# Nanobody variants against a bacterial PIN domain-containing protein

The target is a PIN domain-containing protein from bacteria, possibly a single domain of it.

Target sequence: MIGLDTNVLVRFLTQDDPLQSAQANAFIERQLSPAEPGIIGHIVLCEVGWVLSRAYGYSREQVADALGALLTCRDFQVESPDLGILALQDYRHGTADFSDYLLGRAHQRLGARYTVTFDRKAAEVSQFALLA

Its binding site is mostly helical. Hydrophobic residues, including Phe12, Leu13, Ala69 and Phe76, lie alongside polar and acidic ones such as Glu29, Gln62, Asp65 and Asp75. The binder is a nanobody that meets this surface with its three complementarity-determining loops, CDR1 to CDR3.

Starting nanobody sequence: EVQLVESGGGVVQPGGSLRLSCAASGFDFILRQMYWYRQAAGIERELIARIGIISNTYYVDSVKGRFTISRDNSENTMYLQMNSLRAEDTGLYYCAADRAYSFDDSDIGYWGQGTLVTVSS

Predicted starting complex, target first:
Amino acid sequence: MIGLDTNVLVRFLTQDDPLQSAQANAFIERQLSPAEPGIIGHIVLCEVGWVLSRAYGYSREQVADALGALLTCRDFQVESPDLGILALQDYRHGTADFSDYLLGRAHQRLGARYTVTFDRKAAEVSQFALLA
Amino acid sequence: EVQLVESGGGVVQPGGSLRLSCAASGFDFILRQMYWYRQAAGIERELIARIGIISNTYYVDSVKGRFTISRDNSENTMYLQMNSLRAEDTGLYYCAADRAYSFDDSDIGYWGQGTLVTVSS
């Protein structure tokens, strides 16, 4: 199995670079399959979310659709994809960054009762509590 | 086997609205750039709208502001909301998809059967 870096996924999703996007397209088409998927770690998934939102200015709905495609496509193997799906549901209904929701869900999996934060947006879900 | 099935065409008065649907099966819909084409009588099919993986959209000038392309990845369905319809919008409307991860309207791999839209007074 082969790991996928953030920049490869961003070129694939946005199609914004004629050369590198074509290279990413060809690699994903020719080298990845359900039998030999590309690995996407949580770090990369969060970076994709941040880059599409902050650097490219895509809406939350567009970012959520992109992350959902990565989580559900059989050519990709996402780290703990159940946590990613839960975090994506939180993201669609909330106002914080995707990485906040993945962090909260990942901490719950590890046994945390809640995660303390200064982020008021993240604290709107019960996985988090504001540190006051 | 790939199938694209359009529906929602019909007869409508000028200024009216229609919503077209394209149900897709047989491929990874969520990773495909999808397209609406139209064909008026005696003319080649022409691209009118496309939508990418992240719901990023493109429209030809003649439909901008009147038509909205969208997708529902949970239902493997693409839509075209057509408002302020004009007589020149009359034609067969085709759903289309890339054959591979090409993201290029010169490499259309799959076509639906078409749904007829007639705008008449």

Numbering is sequential along each chain. All structures and binding effects here are computed rather than measured. Each candidate is made from, and compared with, the best design so far, called the reference.

## 1. Ile54 to Leu

Mutating Ile54 to Leu in CDR2 leaves predicted binding about the same. Both side chains rest against target Leu13, Thr14 and Tyr58. The leucine variant loses contact with Ala66 but gains a backbone hydrogen bond to Gln62, apparently an even trade. The starting design remains the reference.

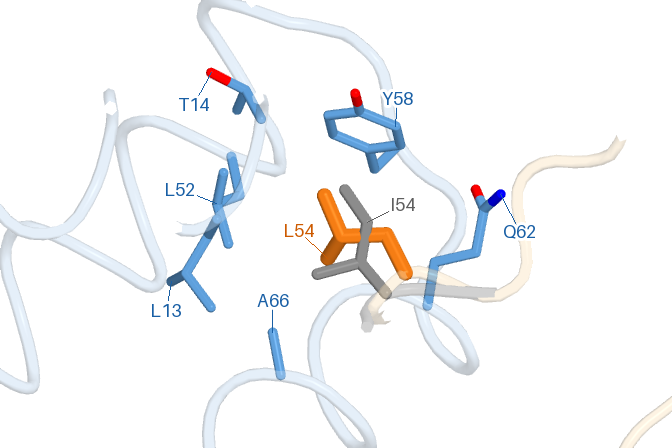
Ile54 to Leu, with the old side chain gray, the new one orange and target residues, including Leu13, Tyr58 and Gln62, blue. Throughout, dashed lines are the polar contacts of just the one model drawn; some don't hold up in repeat predictions, and the text doesn't count them.

## 2. Phe103 to Leu

With Phe103 to Leu in CDR3, the nanobody is predicted to bind more weakly. Phenylalanine lies against target Phe12, Gln15 and Asn25, whereas the variant cannot be placed reliably. Leucine is still hydrophobic but probably covers this patch less well than a flat ring.

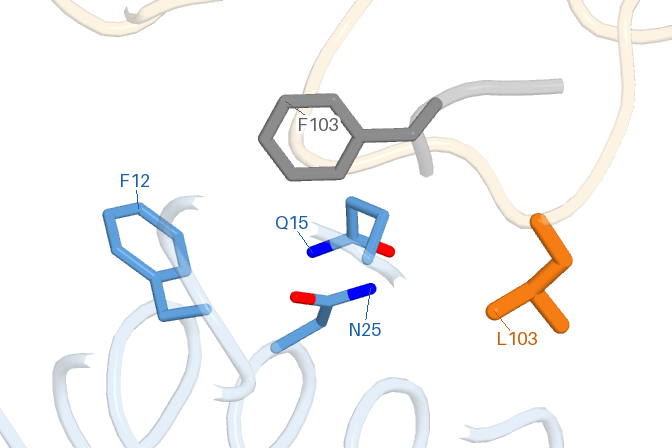
Phe103 to Leu, overlaid on the reference pose beside target Phe12, Gln15 and Asn25.

## 3. Phe103 to Lys

Phe103 to Lys also weakens predicted binding. No dependable pose emerges, but exchanging the ring for a flexible, charged chain plausibly sacrifices packing against target Phe12.

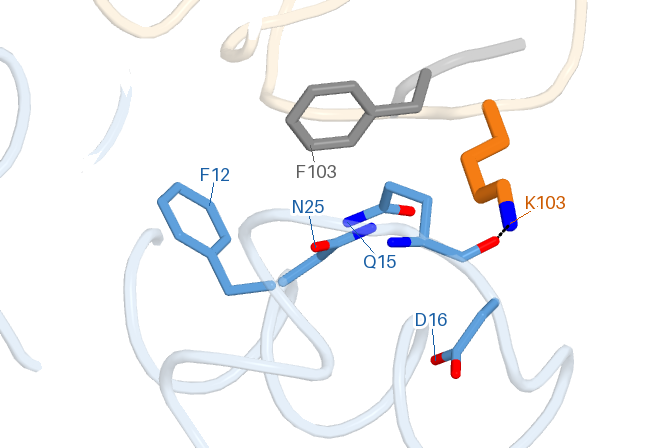
Phe103 to Lys near target Phe12, Gln15, Asp16 and Asn25.

## 4. Ser55 to Asn

The candidate carrying Ser55 to Asn in CDR2 is predicted to bind more weakly. Serine only grazes target Gln62 and Asp65, and the variant's placement is uncertain, so the contacts explain little. There may be room here only for a small side chain.

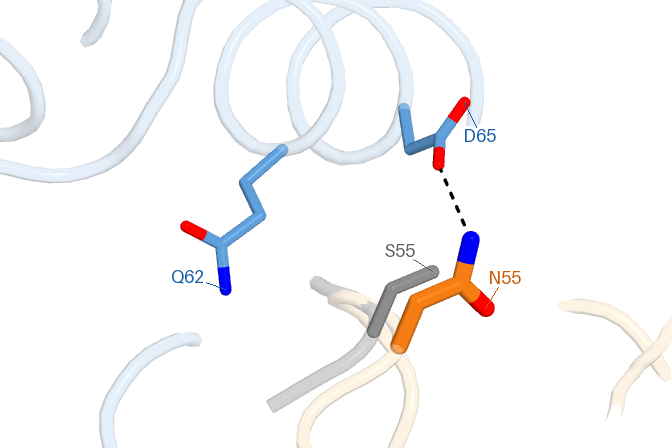
Ser55 to Asn beside target Gln62 and Asp65.

## 5. Tyr101 to Leu

Weaker binding is predicted for Tyr101 to Leu in CDR3. Tyrosine does two jobs, packing against target Phe12, Ile28 and Glu29 and hydrogen bonding to Asp75. The variant has no trustworthy pose, but a side chain lacking both ring and hydroxyl is unlikely to fill both roles.

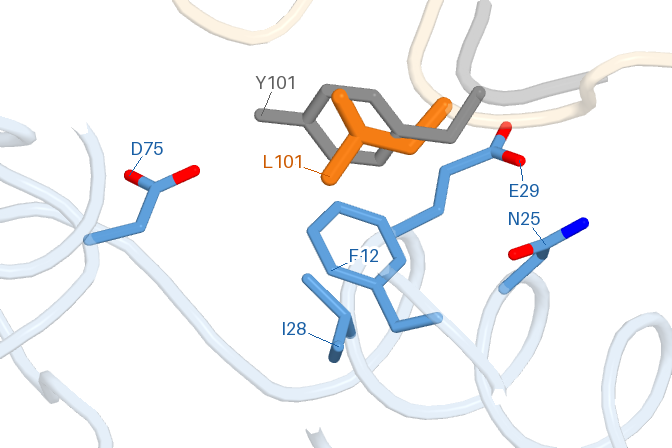
Tyr101 to Leu among target Phe12, Asn25, Ile28, Glu29 and Asp75.

## 6. Phe103 to Pro

Changing Phe103 to Pro gives a candidate predicted to bind more weakly. Its arrangement on the target is unresolved. Proline's short ring probably cannot span target Phe12, Gln15 and Asn25 as phenylalanine does, and its constrained backbone may also reshape CDR3.

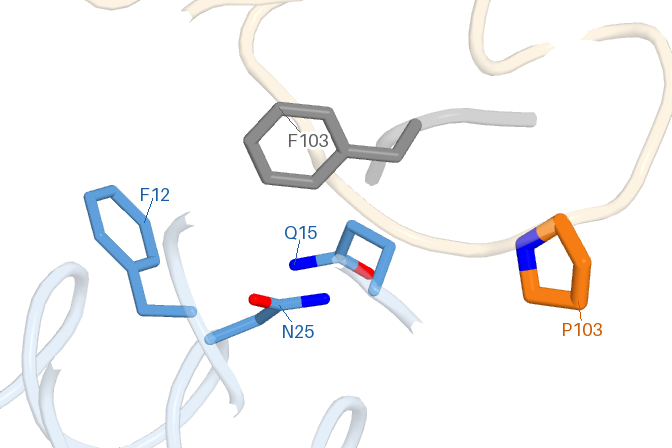
Phe103 to Pro, superimposed on the reference pose with target Phe12, Gln15 and Asn25.

## 7. Gln33 to Asn

Gln33 to Asn in CDR1 is predicted to make binding far weaker. Contacts do not explain this: glutamine has no consistent contact with the target, and the variant lacks a reliable pose. Shortening the side chain by one methylene may disturb interactions within the nanobody that support its loops.

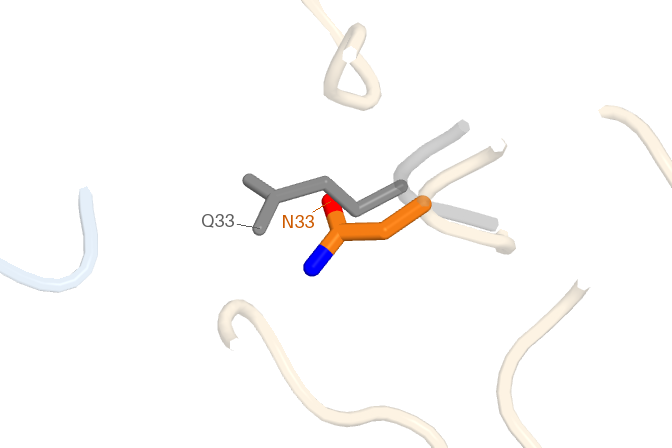
Gln33 to Asn, with no target residue close enough to be drawn.

## 8. Ser55 to Phe

The Ser55 to Phe candidate is predicted to bind more weakly. A bulky ring replaces a residue that only brushes target Gln62 and Asp65, and no clear pose results. Since polar asparagine and nonpolar phenylalanine both fare worse than serine, size is a plausible common cause.

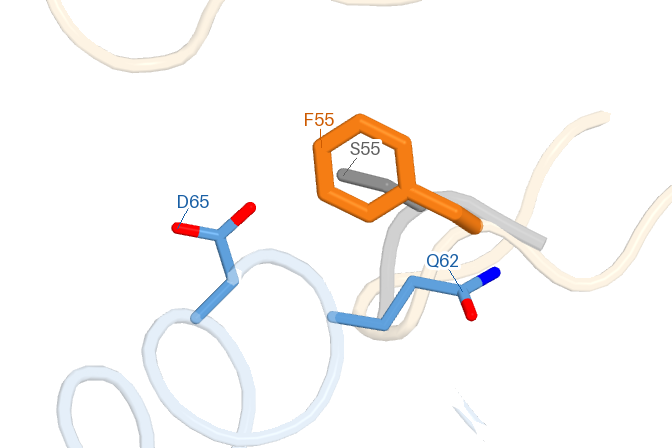
Ser55 to Phe next to target Gln62 and Asp65.

## 9. Ile30 to Leu

Predicted binding is essentially unchanged by Ile30 to Leu in CDR1. Either isomer touches target Ala69, suggesting that this small hydrophobic contact is insensitive to where the side chain branches. The reference keeps isoleucine.

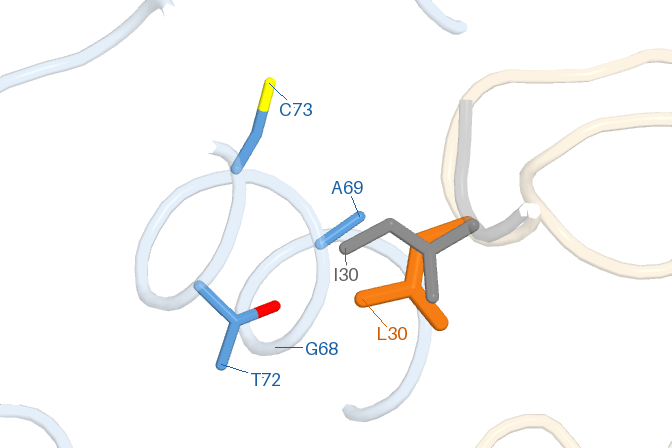
Ile30 to Leu near target Gly68, Ala69, Thr72 and Cys73.

## 10. Tyr101 to Val

With Tyr101 to Val, the nanobody is predicted to bind far more weakly. The variant cannot be positioned with confidence. Valine has no hydroxyl for target Asp75 and even less reach than leucine toward Phe12, Ile28 and Glu29, which may account for its larger penalty.

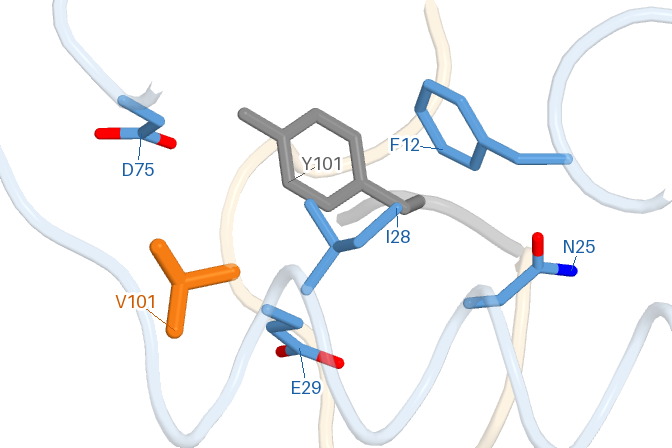
Tyr101 to Val, laid onto the reference pose by target Phe12, Ile28, Glu29 and Asp75.

## 11. Phe103 to Trp

Mutating Phe103 to Trp yields weaker predicted binding. No firm pose shows whether the contacts with target Phe12, Gln15 and Asn25 survive. Aromatic character alone seems insufficient, and the larger indole may fit the patch poorly.

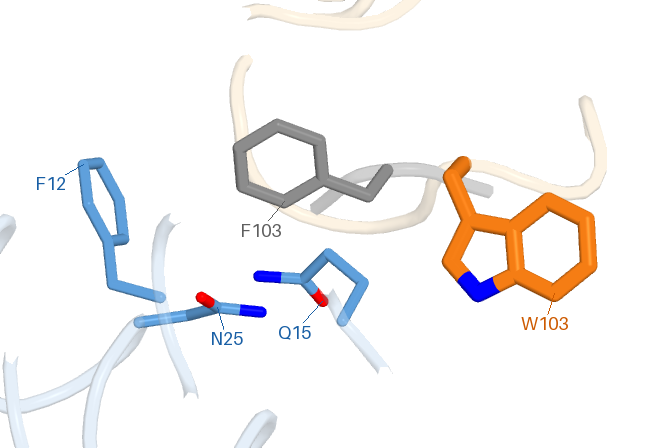
Phe103 to Trp, overlaid on the reference pose near target Phe12, Gln15 and Asn25.

## 12. Phe103 to Asn

The candidate with Phe103 to Asn is predicted to bind more weakly. An amide could in principle pair with target Gln15 or Asn25, but it offers Phe12 little nonpolar surface, and the pose is uncertain. Taken together, the replacements here suggest a need for phenylalanine's particular size and shape. The starting design is still the reference.

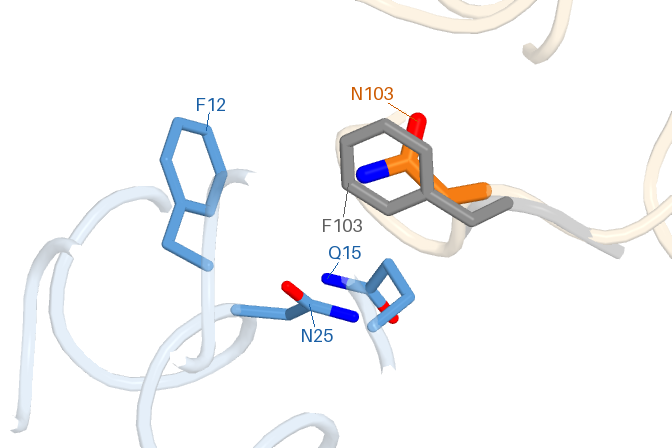
Phe103 to Asn with target Phe12, Gln15 and Asn25.

## 13. Ala100 to Lys

With Ala100 to Lys in CDR3, the nanobody is predicted to bind far more tightly. Alanine touches only target Glu29, while lysine keeps that contact and adds a salt bridge to Asp75. A long, positively charged side chain appears to complement this acidic part of the site. This candidate becomes the reference.

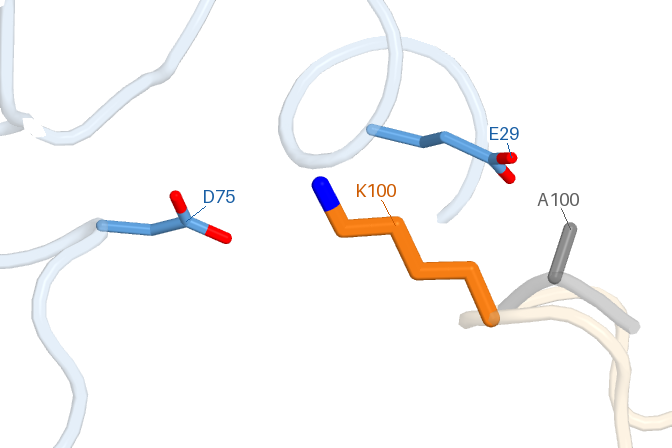
Ala100 to Lys beside target Glu29 and Asp75.

## 14. Ile30 to Pro

Tighter binding is predicted when Ile30 to Pro is added to the Lys100 reference. Proline sits against target Ala69, just as isoleucine does, so the direct contact does not explain the gain.

Nearby, binder Leu31 regains a contact with target Phe76 that is present in the starting design, while binder Asp28 comes close to target Asp75, a potentially repulsive pairing. Proline may hold CDR1 in a favorable shape, a constraint that neither isoleucine nor leucine supplies. The mutation is carried forward.

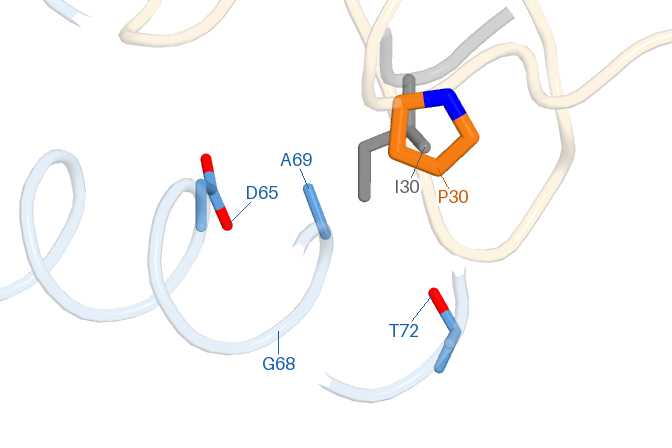
Ile30 to Pro near target Asp65, Gly68, Ala69 and Thr72.

## 15. Ile54 to Phe

Adding Ile54 to Phe gives a candidate predicted to bind far more weakly. In the reference, this isoleucine contacts target Thr14, Tyr58 and Ala66 and makes a backbone hydrogen bond to Gln62. The variant has no reliable placement. Because leucine is tolerated in the starting design, the space probably suits a medium aliphatic side chain but not a wide, rigid ring. Isoleucine stays.

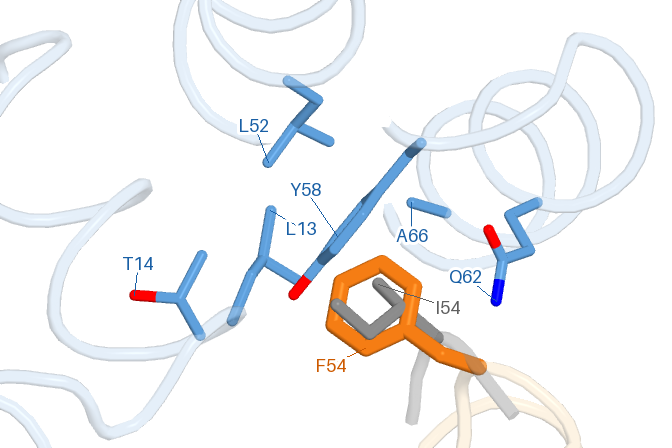
Ile54 to Phe among target Leu13, Thr14, Tyr58, Gln62 and Ala66.

## 16. Leu31 to Met

The candidate carrying Leu31 to Met in CDR1 is predicted to bind more tightly. Leucine meets target Ala69, Cys73 and Phe76, and methionine retains these while also reaching Phe12 and Leu70. Its longer, unbranched chain seems to follow this hydrophobic surface more closely.

Elsewhere, binder Ile54 recovers its contact with target Leu13, and binder Asp28 no longer lies close to target Asp75. Both shifts may contribute, and the mutation is kept.

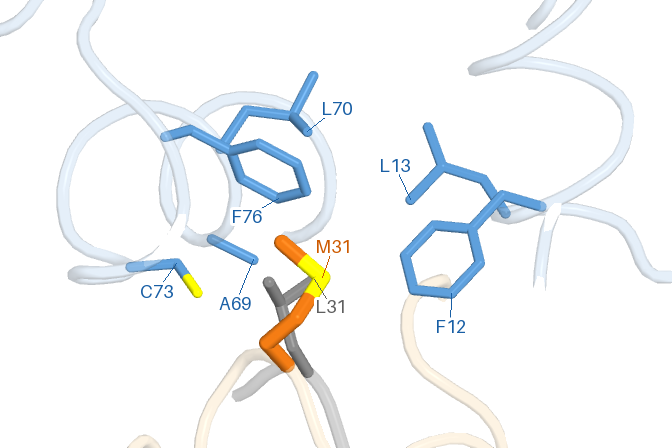
Leu31 to Met among target Phe12, Leu13, Ala69, Leu70, Cys73 and Phe76.

## Final design and interface preferences

The best design combines Ile30 to Pro, Leu31 to Met and Ala100 to Lys. It is predicted to bind far more tightly than the starting nanobody, with a confidently modelled interface.

Final sequence: EVQLVESGGGVVQPGGSLRLSCAASGFDFPMRQMYWYRQAAGIERELIARIGIISNTYYVDSVKGRFTISRDNSENTMYLQMNSLRAEDTGLYYCAADRKYSFDDSDIGYWGQGTLVTVSS

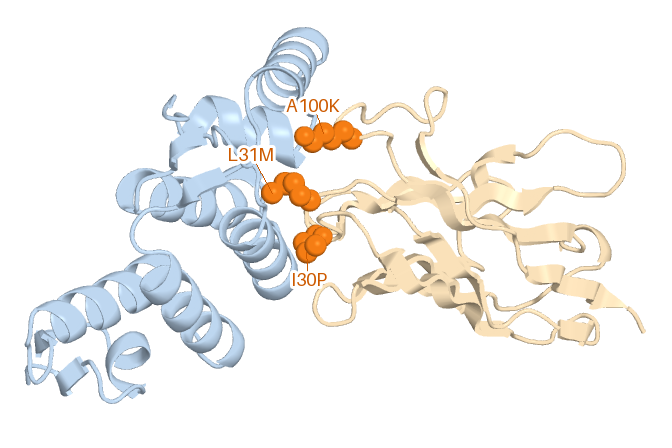
The whole final complex, with the target pale blue, the nanobody pale orange and the mutated side chains Pro30, Met31 and Lys100 as orange spheres.

The predictions favor a binder that brings all three loops around target Phe12, here through Met31, Ile53, Tyr101 and Phe103. Binder position 31 does best with a flexible hydrophobic chain, supported by proline at 30, and position 54 suits isoleucine or leucine. Position 101 favors tyrosine, which both packs and hydrogen bonds, while 103 favors phenylalanine over every alternative tried.

Around this core, the predictions favor a long, positive side chain at binder position 100, facing target Glu29 and Asp75. They also favor a small serine at 55, which in the final model hydrogen bonds to target Gln62 and Asp65. Binder Asp28 forms a modelled salt bridge with target Arg74, although no candidate tests its contribution.

The changes to avoid, on these predictions, are added bulk at binder positions 54 and 55, loss of the ring at 101, a different size or shape at 103, and shortening of Gln33, which appears to matter even without a steady target contact.